# Editing a minibinder against a histidine kinase

The target is a bacterial signal transduction histidine kinase dimerisation/phosphoacceptor domain-containing protein.

Target sequence: MQDEITHPVGQVRTLLHQLNNDLSLIMGHLDLALHSAGGNEKLLKRLEASRAATQRMAEHVRESQKAIKREC

Starting binder: SASDDKVKAYVLKVIKEINKADDKVDRELNSLIKLLKADEDDDDGHDHHHHHHHHHDEAPLKRRLRNLASEYRARFDEIRDEAEAVLKDLE

This is the structural model for those sequences.
Amino acid sequence: MQDEITHPVGQVRTLLHQLNNDLSLIMGHLDLALHSAGGNEKLLKRLEASRAATQRMAEHVRESQKAIKREC
Amino acid sequence: SASDDKVKAYVLKVIKEINKADDKVDRELNSLIKLLKADEDDDDGHDHHHHHHHHHDEAPLKRRLRNLASEYRARFDEIRDEAEAVLKDLE
């Protein structure tokens, strides 16, 4: 709703939702890169590290979403 | 190789999306922080109004937004560093 978009808590909630979508897209590209790596162990290790960092960020976003929900 | 070319292409997309998300977070959180400062500072539109009037009466939400912006930037840096390392290994 436009009124929720102008409220600071609502705007943070919207941003966290958008960020969750962005992280899902990043994860998708990393998954495709992993499938394309063809058993190259060095490449797989680095791609898995980037994927793990993305997963950690997704968990942080999820924690922030829960915190905002509790403040309602 | 064709396999390496595909990995490079997907990793370039990862970096592009990271940069876009990082920029979006920075813009949106800074905009929200400005909005909260205007509310708290009783902004009258005076051009010398600084929005940082020197004492710690910030709302808890504003502090959370600042911490969030700093934390998300650090996490984007982590992801970006690993993705760029992949590109260096392929060059």

All structures here are computed, so read every effect on binding as a prediction rather than a measurement.

## Leu68→Met

Leu68, on the binder's third helix, only grazes target His60 and Ser64. Methionine outperforms it in silico, making this candidate the current lead. Met68 reaches target Leu16, probably because its flexible, unbranched chain extends farther toward that hydrophobic surface.

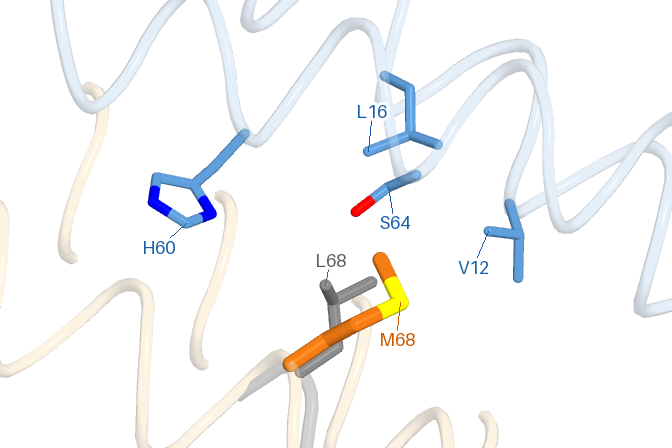
Leu68→Met, with the old side chain gray, the new one orange, and target Val12, Leu16, His60 and Ser64 blue. Here and below, any dashes link polar atoms that lie close in one sampled model; the text counts only contacts that most of the models share.

## Tyr10→Ala + Glu82→Leu

Tyr10, on the binder's first helix, touches target Leu32 and Ala33, while Glu82, on the third, meets target Ala49 and Ser50. The pair is expected to enhance affinity, and both edits are kept. Each new residue retains the same partners. Leucine may suit its small, uncharged neighbors better than glutamate, but neither edit can be credited separately.

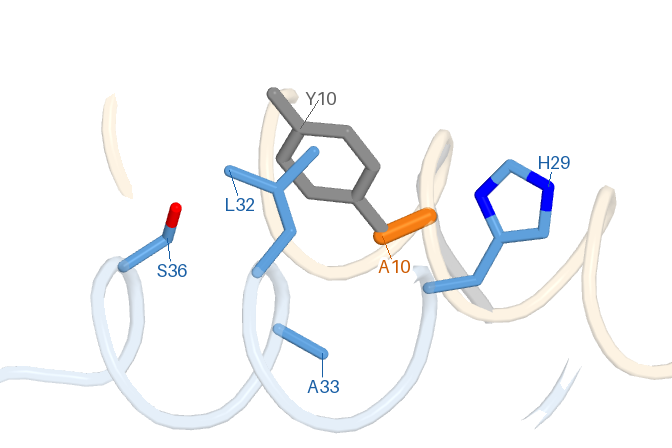
Tyr10→Ala beside target His29, Leu32, Ala33 and Ser36.

## Lys13→Tyr

Lys13, on the binder's first helix, rests against target His29. The candidate performs about as well as the current lead, which stays. Tyrosine also meets His29, apparently trading one adequate contact for another.

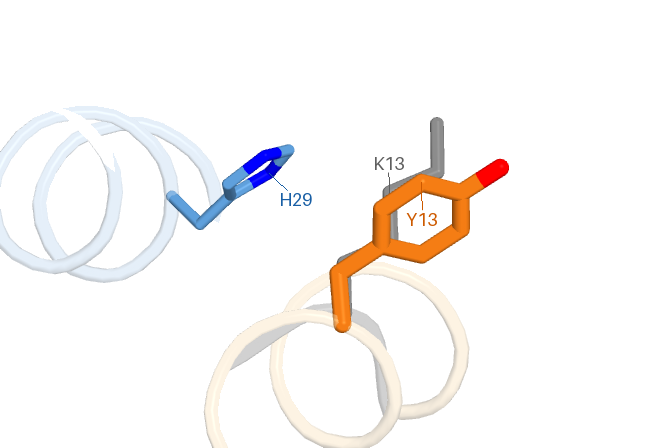
Lys13→Tyr beside target His29.

## Ile18→Leu + Phe76→Lys

The binder's first-helix Ile18 contacts target Ile26, and its third-helix Phe76 contacts target Leu19 and Met57. This candidate is far inferior by the score. It cannot be placed reliably on the target, so its contacts are unknown. Burying lysine's charge is a plausible cost, though the other edit may contribute.

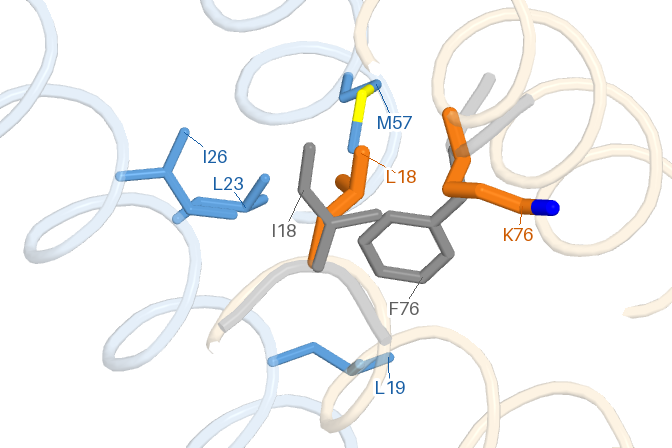
Ile18→Leu + Phe76→Lys with target Leu19, Leu23, Ile26 and Met57.

## Val25→Ala

Val25, on the binder's first helix, sits against target Leu19. Trimming it is expected to reduce affinity. Alanine still touches Leu19, but binder Phe76 no longer does, suggesting that valine's bulk supports this hydrophobic cluster.

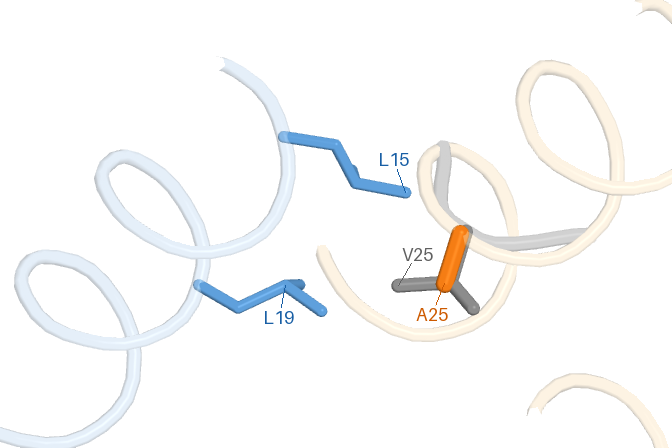
Val25→Ala near target Leu15 and Leu19.

## Val25→Phe + Tyr72→Trp

Both binder residues touch target Leu19. Third-helix Tyr72 also contacts target Leu16, Met57 and Val61 and hydrogen-bonds to Ser64. The candidate underperforms badly in silico. Phe25 adds target Leu15, while Trp72 gains target His60 but loses Leu16 and the hydrogen bond. Crowding, the missing bond or both could be responsible.

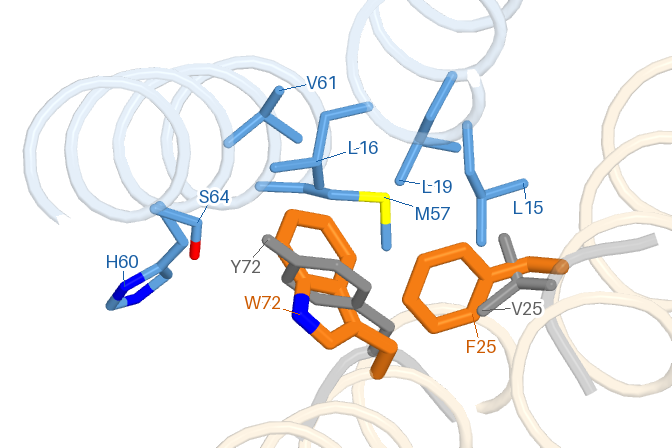
Val25→Phe + Tyr72→Trp among target Leu15, Leu16, Leu19, Met57, His60, Val61 and Ser64.

## Phe76→Leu

Binder Phe76 bridges target Leu19 and Met57. With leucine here, the candidate is inferior by the score. Leu76 keeps only Met57, and binder Leu65 and Met68 lose hydrophobic contacts too. The smaller side chain probably underfills the space.

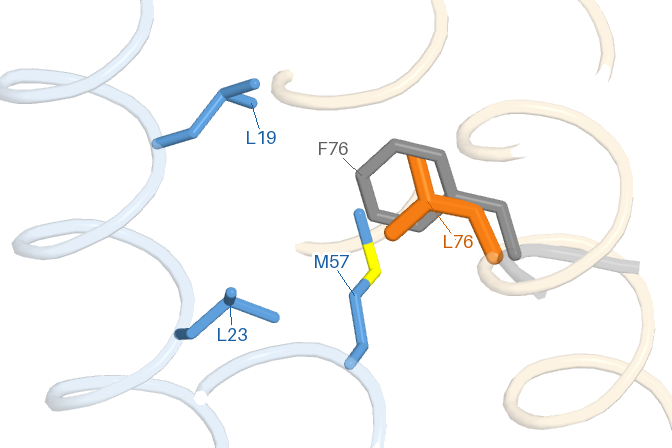
Phe76→Leu near target Leu19, Leu23 and Met57.

## Glu17→Phe + Ala21→Ile

On the binder's first helix, Glu17 touches target Leu25 and Ile26 and lies near the like-charged Asp22, which binder Ala21 contacts. These edits are expected to reduce affinity greatly. Phe17 meets target Ile26 and His29, and Ile21 also reaches Ile26, while binder Ile18, Lys24 and Phe76 lose contacts. The added bulk may disrupt the fit enough to outweigh any relief of repulsion.

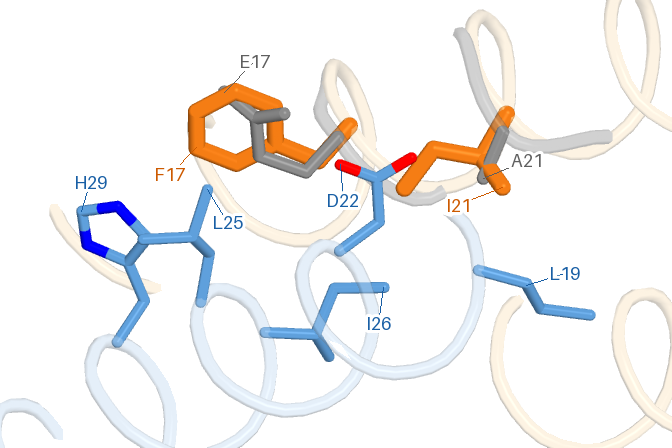
Glu17→Phe + Ala21→Ile with target Leu19, Asp22, Leu25, Ile26 and His29.

## Lys6→Tyr

Lys6, early in the binder's first helix, only brushes target Ser36. Predicted affinity is essentially unchanged, and the current lead stands. Tyrosine makes equally little contact, suggesting a peripheral position.

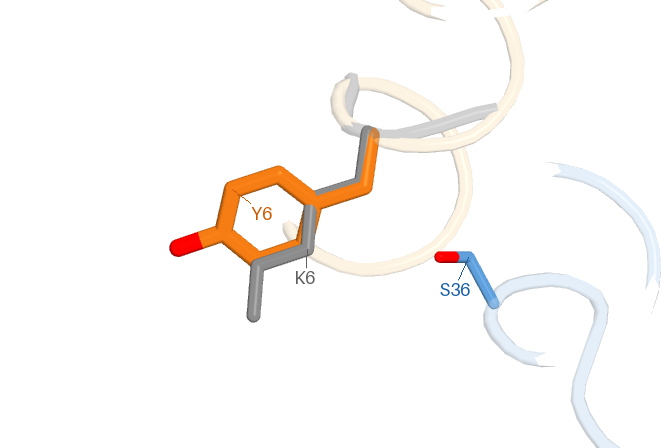
Lys6→Tyr near target Ser36.

## Leu32→Ile + Glu78→Asp

The binder's first-helix Leu32 touches target Pro8 and Gln11. Its third-helix Glu78 meets target Ala53 and forms a salt bridge with Arg56. In silico, the pair underperforms. Ile32 adds target Val12, but Asp78 has no stable partner. Aspartate is probably too short for the bridge, although the edits' effects are not separated.

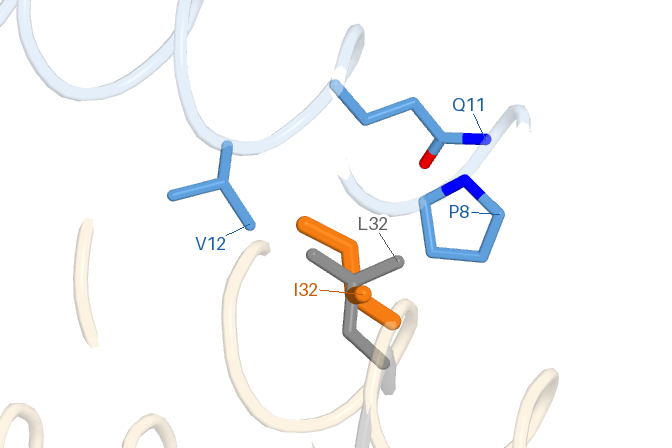
Leu32→Ile beside target Pro8, Gln11 and Val12.

## Val86→Gln

Val86, on the binder's third helix, nestles against target Arg46 and Leu47. Glutamine is far inferior by the score. It keeps both contacts and adds hydrogen bonds to target Ser50 and the Arg46 backbone, while binder Asp89 loses its packing against Arg46. The new bonds may not repay the cost of stripping water from a polar amide.

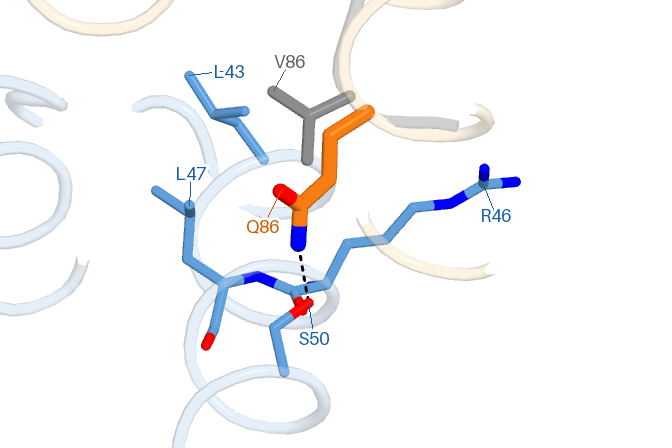
Val86→Gln with target Leu43, Arg46, Leu47 and Ser50.

## Asp89→Trp

Near the binder's C-terminus, Asp89 forms salt bridges with target Lys42 and Arg46. This edit is expected to reduce affinity sharply. Tryptophan still touches Lys42, but both bridges vanish, which likely explains the drop.

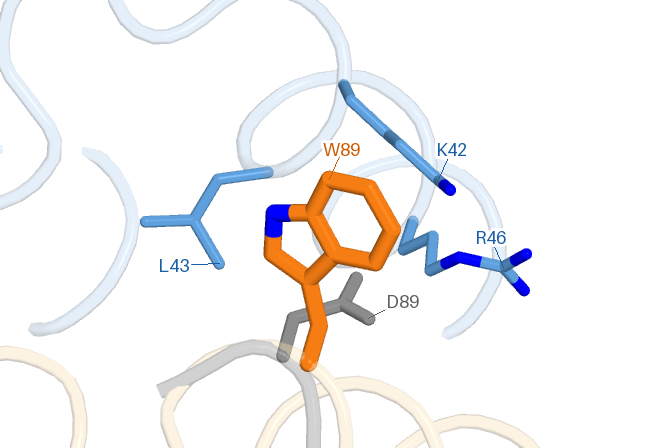
Asp89→Trp beside target Lys42, Leu43 and Arg46.

## Arg75→Ile

Arg75, on the binder's third helix, touches target Met57, hydrogen-bonds to His60 and sits near the target's positive Arg56. The candidate underperforms in silico by a wide margin. Isoleucine removes the repulsion and still touches Met57 and His60, but loses the hydrogen bond, suggesting that a polar partner matters here.

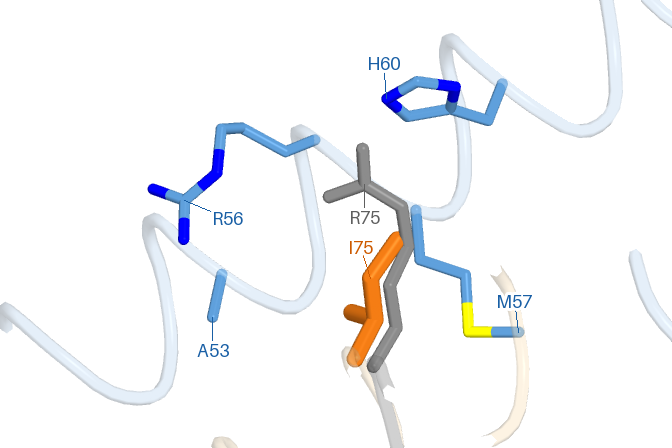
Arg75→Ile with target Ala53, Arg56, Met57 and His60.

## Tyr72→Phe

Binder Tyr72 lies among target Leu16, Leu19, Met57 and Val61 and hydrogen-bonds to Ser64. Removing its hydroxyl is expected to reduce affinity. Phenylalanine keeps the hydrophobic partners but, like tryptophan earlier, lacks the Ser64 bond, the likely cost.

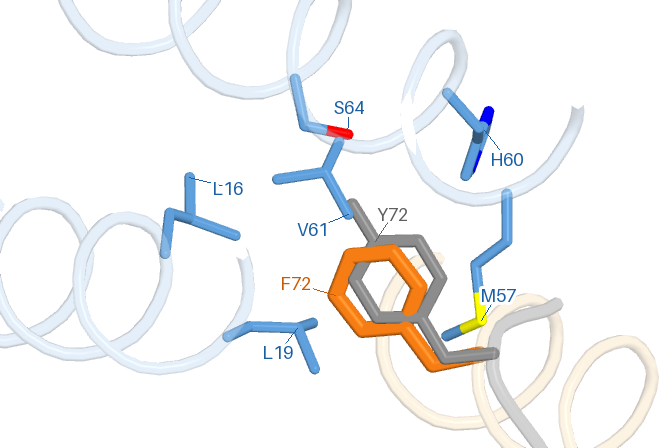
Tyr72→Phe among target Leu16, Leu19, Met57, His60, Val61 and Ser64.

## Ala21→Ile

Binder Ala21, which faces target Asp22, now changes alone. By the score, the candidate is far inferior to the current lead. Isoleucine keeps Asp22 and adds target Ile26, so the contacts offer no clear explanation. Its branched bulk may crowd the site or shield the aspartate from water.

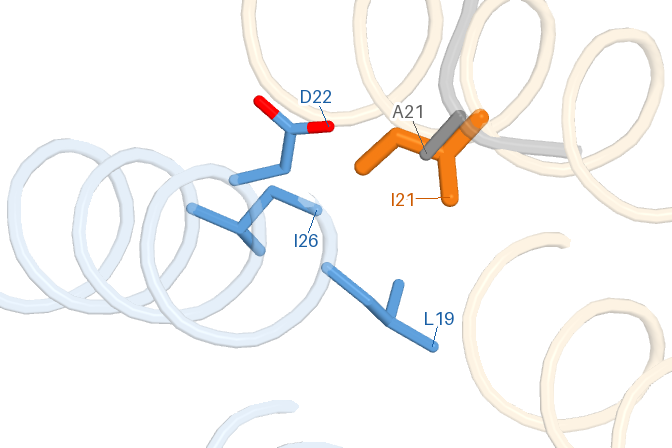
Ala21→Ile near target Leu19, Asp22 and Ile26.

## Arg75→Asp

Binder Arg75 contacts target Met57 and hydrogen-bonds to His60, close to target Arg56. Reversing its charge is expected to enhance affinity, and this candidate becomes the current lead. Aspartate keeps the Met57 contact and the His60 bond. It probably benefits from relieving the repulsion while preserving the bond that isoleucine cannot make.

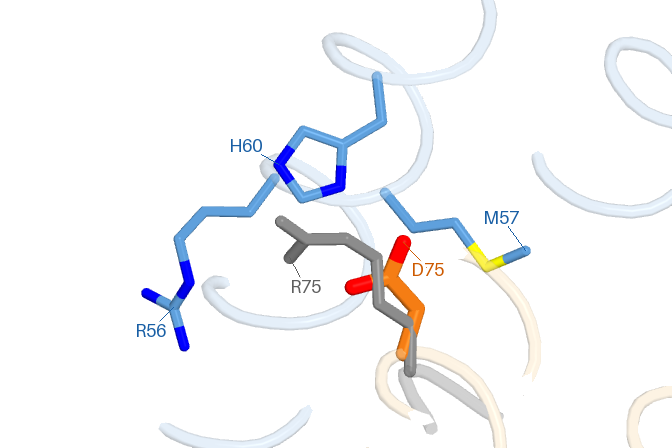
Arg75→Asp beside target Arg56, Met57 and His60.

## The final design

The best candidate carries Tyr10→Ala + Leu68→Met + Arg75→Asp + Glu82→Leu. It far outperforms the starting binder in silico, and its interface is predicted with confidence.

Final binder: SASDDKVKAAVLKVIKEINKADDKVDRELNSLIKLLKADEDDDDGHDHHHHHHHHHDEAPLKRRLRNMASEYRADFDEIRDLAEAVLKDLE

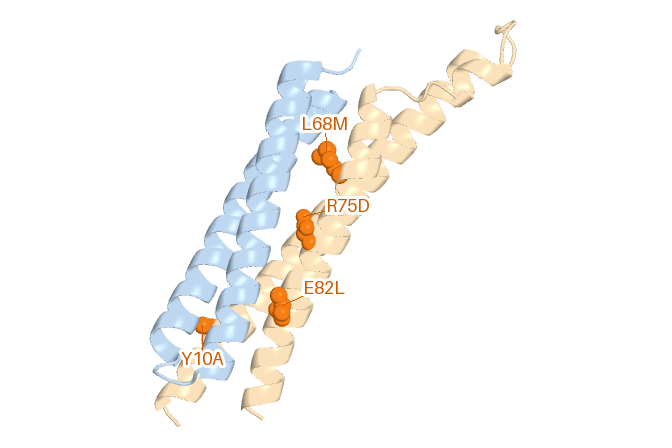
The final complex, with the target pale blue, the binder pale orange and the changed side chains as orange spheres.

## What this target wants from a binder

The predictions favor two binder helices presenting a hydrophobic center to target Leu16, Leu19 and Met57. That center prefers medium-sized Val25, flexible Met68 and aromatic Tyr72 and Phe76, with the tyrosine bonded to target Ser64. Farther out, they favor a small residue at binder position 21 and a compact nonpolar one at 86. Binder Ala10 and Leu82 are supported only as a pair, while positions 6 and 13 accept lysine or tyrosine.

Near the target's positive charges, the models prefer acidic binder residues: Asp75 bonded to target His60, Asp89 paired with target Lys42 and Arg46, and probably the longer Glu78 to reach target Arg56.

The predictions argue against shrinking the central side chains, adding bulk at binder position 21, placing glutamine at 86, or trading established hydrogen bonds and salt bridges for hydrophobic contact.